Mutating an antibody Fv against ribosomal protein uL22

The target is bacterial large ribosomal subunit protein uL22: MEVRSFARNAGIAPKKARVILDEIRGKRVDEAMALLRFMPTPHARLVAKAVRSAVANAENNYNLQPRTLRIAKAYVGHGMVYKRMLPRARGRADQMRRRRSNITIVVSEQER

The starting Fv, with VH and VL each numbered sequentially, is: VH: QITLKESGPTLVKPTQTLTLTCTFSGFSISESLISASWIRQPPGKALEWLASIYWTDGKLYNPSLKSRLTVTKDTSKNQVVLTMTNMDPVDTATYYCARGFFDVIDYWGQGTLVTVSS VL: DIQMTQSPSSLSTSVGDRVTITCRASQDILDDLAWYQQKPGKAPKLLIYDGSTLQSGVASRFSGSGSGTDFTFTISSLQPEDVATYFCQQSWEDPLTFGQGTKLEIK

Modelled complex:
């Protein structure tokens, strides 16, 4: 039984999200959550929330226990692209593109 | 029933080391996805996070206090211990332990007031 | 460090009134915000996490909303047992930081 969460337009660029997702793919949920908590980037929090959401869906909708779950799938798609003007006092006055990501986490029960 | 209880001295002299113990009931601190945190509140001020210890025995500390803090756990006693060195009167506060499940702090102890004075 | 600013710092109102407390983060924290209730002499109690998710066993008169930097906590109809200090907490980045609290009293 696979249970998923979908985080639309997460505030992280797809390439950066993919690096984080590669670290957790295939791991137990408890192992993944520890890895994410100790990553030095605050963007790992976005991925951790997506994992927690998938686990909550598994627990609430299918009565699966969080401690029995693993990350079966973890992938990212391109989300919206925002244009943003940076304040002049903070550097160049160029428009910056802010890329967003659609993050999918799928959890399933550990084999055995 | 989940409960947390802080214990330790209520009066400490400047420069001494404070040791506080949190005893957990209703669950085991060794369970996966369970973490523990220490948080303090000086009189009239906001709560301040001090340290956390995770089910992997990983530890995180508030960077402003890191050199003074040590957190450990004793799974056989179902306890977490905070040590804070070189106490100063500004460290007078109510000290709380708290449980995290997953990444959400969901239960707190009642707190213990620690006064630092001569 | 992310600063959390609550307003008002205190509030006195009547039983049955709608109560609104706000919390502002110094930077975008998405929805990584929790609300706690602390009654005098008691342990803090988690009411809301992820900005708007009600903790199990918490009365439905409590709610939270907002994302980004601006968050609102609401009691739809104040009850006598709701006299407490309420505070927010961000968990977006370390160190975890808390609002100064809002003391709620009954007139």

All structures and outcomes here are computed predictions about the interface, not measurements.

1. The first candidate puts phenylalanine in place of VH Leu33, which rests against target Asp30, Met33 and Pro66. Predicted binding drops. The model cannot place this variant reliably; the ring may be too bulky for the space leucine fills.

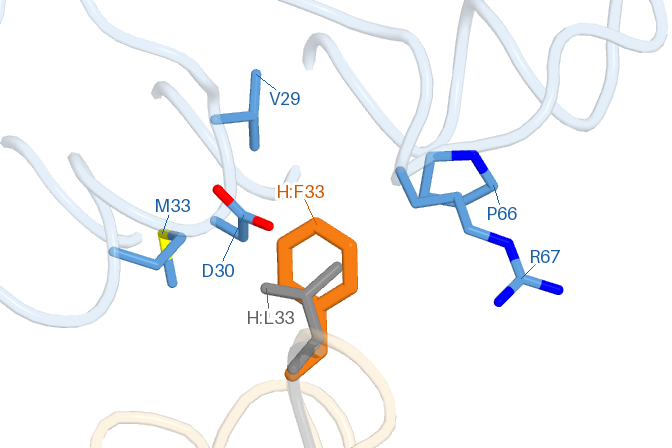
Phenylalanine (orange) in place of VH Leu33 (gray), with target Asp30, Met33 and Pro66 (blue). Each close-up shows one of several predicted models, with close polar atoms joined by dashes; the text follows the consensus of the predictions, so the two can differ.

2. Next is isoleucine in place of VL Ser91, whose backbone hydrogen-bonds to target Arg45. As a result, modelled affinity decreases. No dependable pose emerges, but a branched side chain could crowd the loop and disturb that bond.

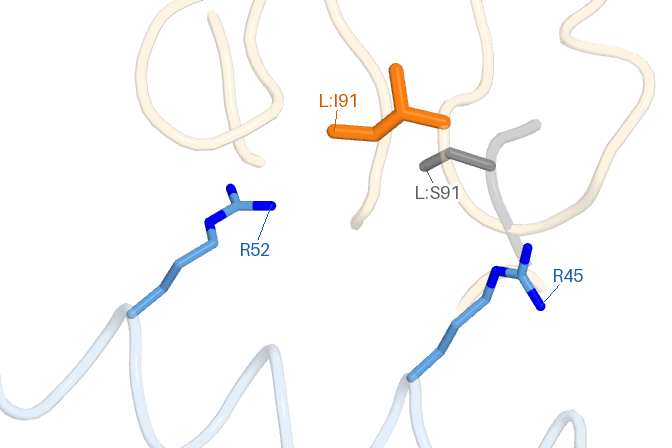
Isoleucine in place of VL Ser91, with target Arg45 and Arg52.

3. Lysine goes in place of VH Phe102, which lies against target Val29, Met33, Arg52 and Val55. The model expects binding to fall sharply. The new arrangement is uncertain, though a positive charge probably suits neither the hydrophobic patch nor its arginine.

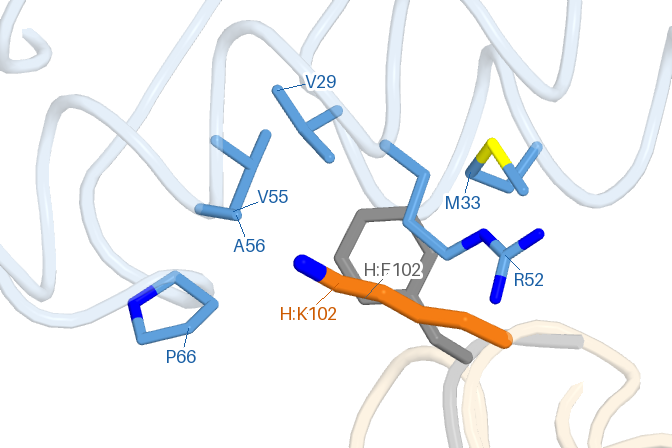
Lysine in place of VH Phe102, laid onto the earlier pose, with target Val29, Met33, Arg52 and Val55.

4. This candidate has glutamate in place of VL Leu30, which contacts target Leu46. Per the model, it probably boosts affinity greatly, and it becomes the working design. Glutamate keeps that contact, while VL Asp50 loses its salt bridge to target Lys49. These contacts don't explain the gain, although an extra negative charge may suit such a basic surface.

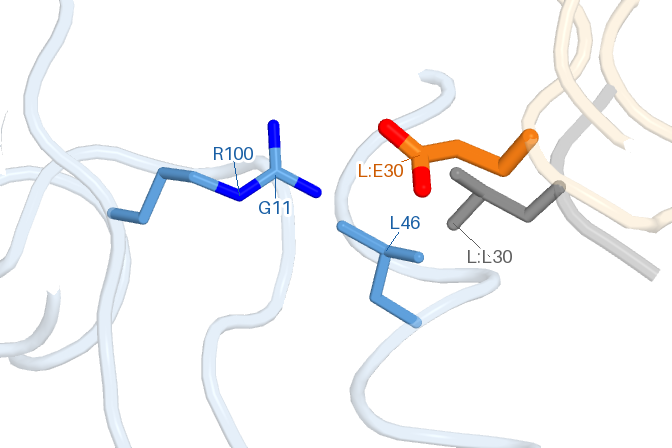
Glutamate in place of VL Leu30, with target Gly11, Leu46 and Arg100.

5. Alanine goes in place of VH Trp55, which covers target Asp30, Met33 and Ala34 and, in the starting design, hydrogen-bonds to the Asp30 backbone. For predicted binding, this is very harmful. The complex cannot be modelled with confidence; presumably a methyl group leaves too much of that helix surface uncovered.

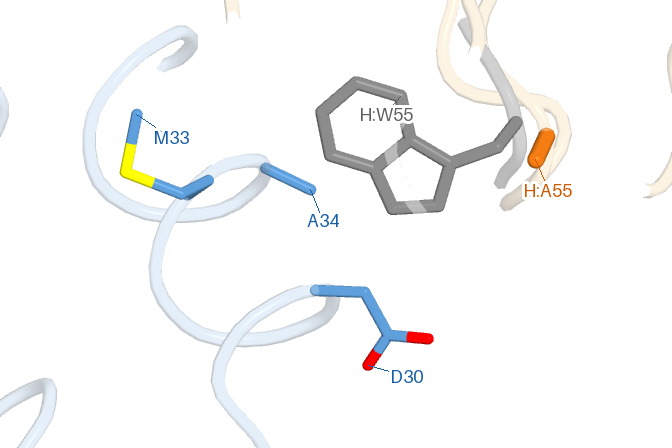
Alanine in place of VH Trp55, with target Asp30, Met33 and Ala34.

6. Here tyrosine stands in place of VH Gly58, which only grazes target Phe38. Binding drops steeply, per the model. With no trustworthy pose, one guess is that a large, rigid ring cannot fit at this point in the loop.

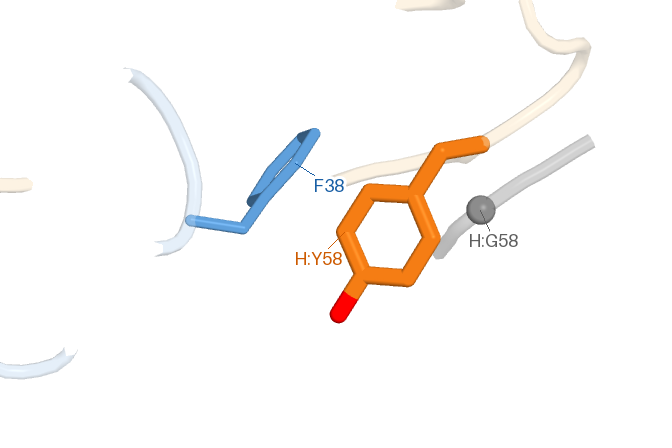
Tyrosine in place of VH Gly58, with target Phe38.

7. Methionine goes in place of VH Phe102, the ring against target Val29, Met33, Arg52 and Val55. Computed affinity increases, and the mutation joins the working design. Methionine keeps the last three contacts and adds a backbone hydrogen bond to target Arg52. VH Leu33 now reaches target Val29, and VL Asp31 settles against target Lys49. VH Asp103 gives up its contact with target Met33 and its salt bridge to Arg52, touching target Arg37 instead. A flexible, uncharged side chain seems to fit this patch better than either a ring or lysine.

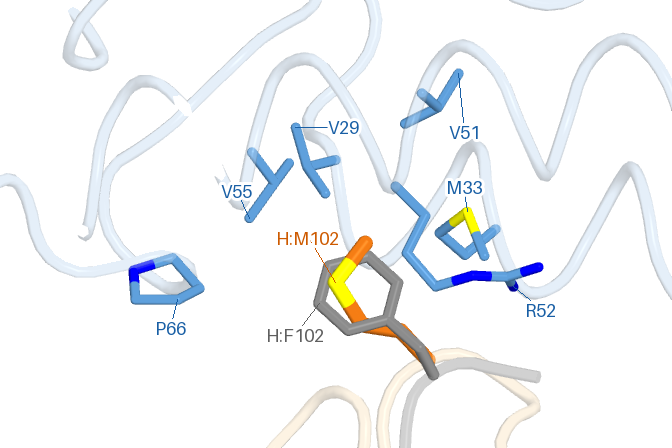
Methionine in place of VH Phe102, with target Val29, Met33, Arg52 and Val55.

8. Next comes leucine in place of VL Asp31, which leans on target Lys49 and forms a salt bridge with it. The model expects binding to hold, and aspartate stays. Leucine still touches the lysine, so nonpolar contact may offset the lost charge pair.

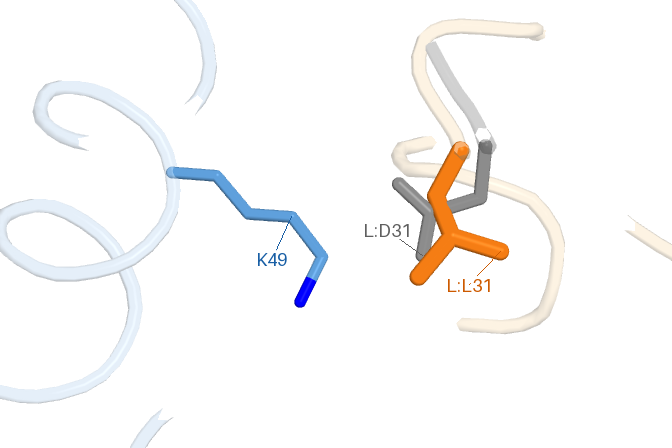
Leucine in place of VL Asp31, with target Lys49.

9. Phenylalanine goes in place of VL Asp32, which in the working design only brushes target Arg45. Per the model, this probably raises affinity, and it is carried forward. The ring lies across target Arg45, Leu46 and Lys49, likely covering the leucine and the hydrocarbon stems of both basic residues. That apparently outweighs two lost packing contacts, VH Asp103 with target Arg37 and VL Asp31 with target Lys49.

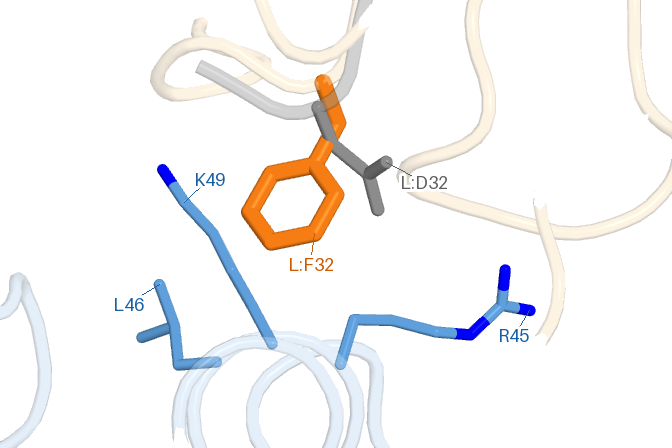
Phenylalanine in place of VL Asp32, with target Arg45, Leu46 and Lys49.

10. This candidate has glycine in place of VH Tyr54, which sits against target Arg37 and Phe38 and hydrogen-bonds to the arginine. For predicted binding, the mutation makes little difference, and tyrosine stays. Glycine makes no consistent contact with the target, so the contacts don't explain why the loss is tolerated.

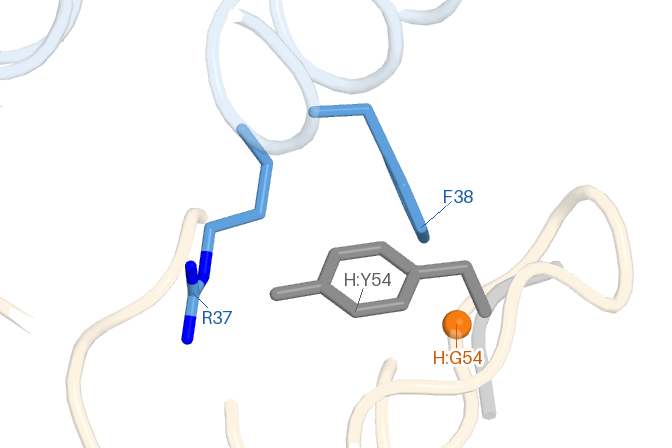
Glycine in place of VH Tyr54, with target Arg37 and Phe38.

11. Tyrosine goes in place of VL Phe32, which spans target Arg45, Leu46 and Lys49. Modelled binding drops, so phenylalanine is kept. Tyrosine retains all three contacts and adds hydrogen bonds to the backbone of target Arg45 and Leu46. Those bonds may not repay the cost of stripping water from the hydroxyl.

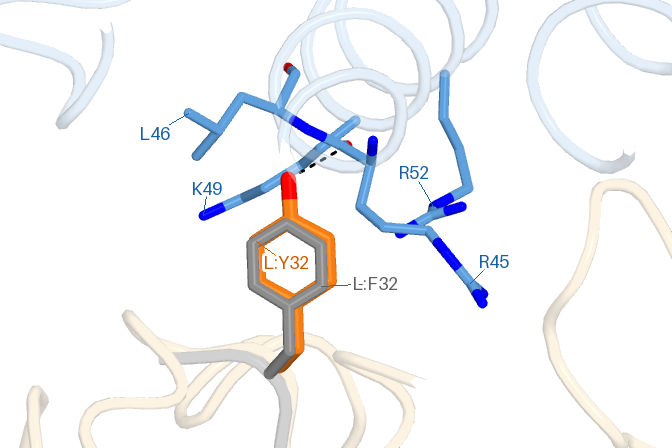
Tyrosine in place of VL Phe32, with target Arg45, Leu46, Lys49 and Arg52.

12. Now lysine stands in place of VH Leu60, which touches target Arg37 and Phe38. Computed affinity holds, and the working design is unchanged. Lysine keeps both contacts but brings its positive charge near the arginine. Its long stem probably does leucine's job, with water perhaps softening the repulsion.

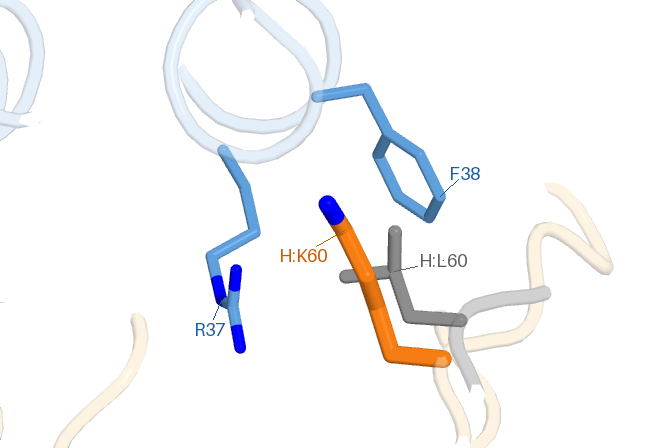
Lysine in place of VH Leu60, with target Arg37 and Phe38.

13. Leucine goes in place of VH Val104, which contacts target Arg52. The model expects about the same binding, so valine remains. Leucine has no stable target contact, but VH Ser32 gains a backbone hydrogen bond to target Arg67, and VH Asp103 gains packing and a salt bridge with target Arg37. The loss and gains may cancel.

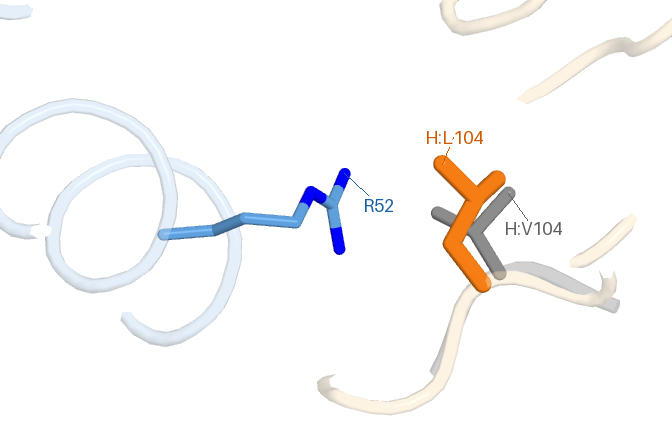
Leucine in place of VH Val104, with target Arg52.

14. This candidate puts methionine in place of VH Lys59, which hardly reaches target Phe38. Per the model, it probably does not alter affinity, and it is not kept. Methionine is just as peripheral, which likely explains the result, though VL Glu93 also loses contact with target Pro42.

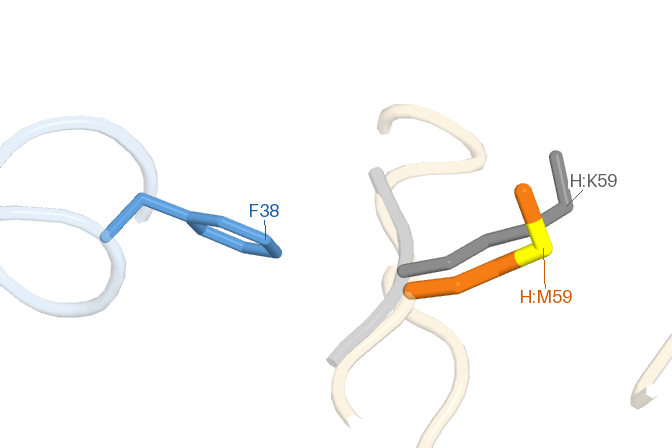
Methionine in place of VH Lys59, with target Phe38.

15. Arginine goes in place of VH Gly58, at the fringe of target Phe38. For predicted binding, this is inconsequential, and glycine stays. Arginine does lie against the target's ring. Size alone therefore seems not to explain the tyrosine result; a flexible chain may find room where a rigid one cannot, although the working design has changed in between.

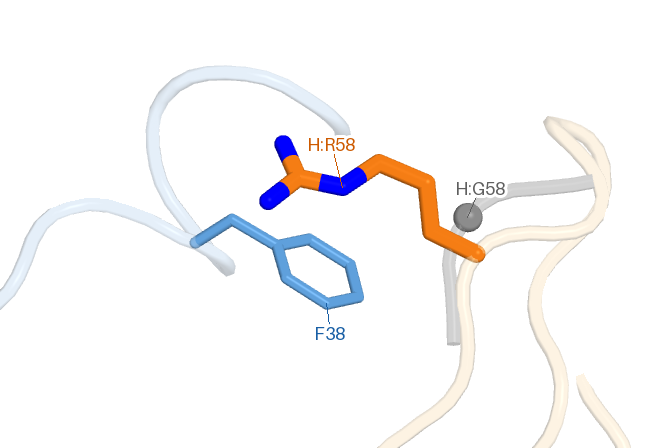
Arginine in place of VH Gly58, with target Phe38.

The best design overall is candidate 9, which combines VL Glu30, VH Met102 and VL Phe32 and is predicted to bind far better than the start: VH: QITLKESGPTLVKPTQTLTLTCTFSGFSISESLISASWIRQPPGKALEWLASIYWTDGKLYNPSLKSRLTVTKDTSKNQVVLTMTNMDPVDTATYYCARGFMDVIDYWGQGTLVTVSS VL: DIQMTQSPSSLSTSVGDRVTITCRASQDIEDFLAWYQQKPGKAPKLLIYDGSTLQSGVASRFSGSGSGTDFTFTISSLQPEDVATYFCQQSWEDPLTFGQGTKLEIK

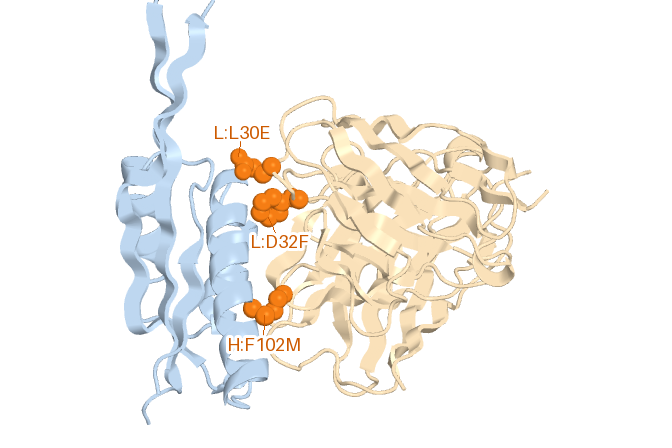
The whole final complex, with the target pale blue, the binder pale orange and the side chains that differ from the start as orange spheres.

The final interface is modelled confidently, and the predictions favor well-fitted nonpolar side chains on the target's helices. Around target Met33, that means leucine at VH 33, the broad tryptophan at VH 55 and flexible methionine at VH 102. Over target Arg45, Leu46 and Lys49, they favor phenylalanine at VL 32, with VL Trp92 covering the adjoining surface.

Acidic VL residues complement the target's positive charges. In the final model, VL Glu30 pairs with target Arg100, a possible reason for its large benefit, while VL Asp31 pairs with target Lys49, VL Asp50 with target Arg52, and VL Asp94 with target Arg37 and Arg45. Not every contact appears essential, since VL 31 and VH 54, 59, 60 and 104 each tolerate the one mutation tried.

The predictions argue most strongly against lysine at VH 102, alanine at VH 55 and tyrosine at VH 58. They also disfavor phenylalanine at VH 33, isoleucine in place of the small VL Ser91, and a hydroxyl on the ring at VL 32.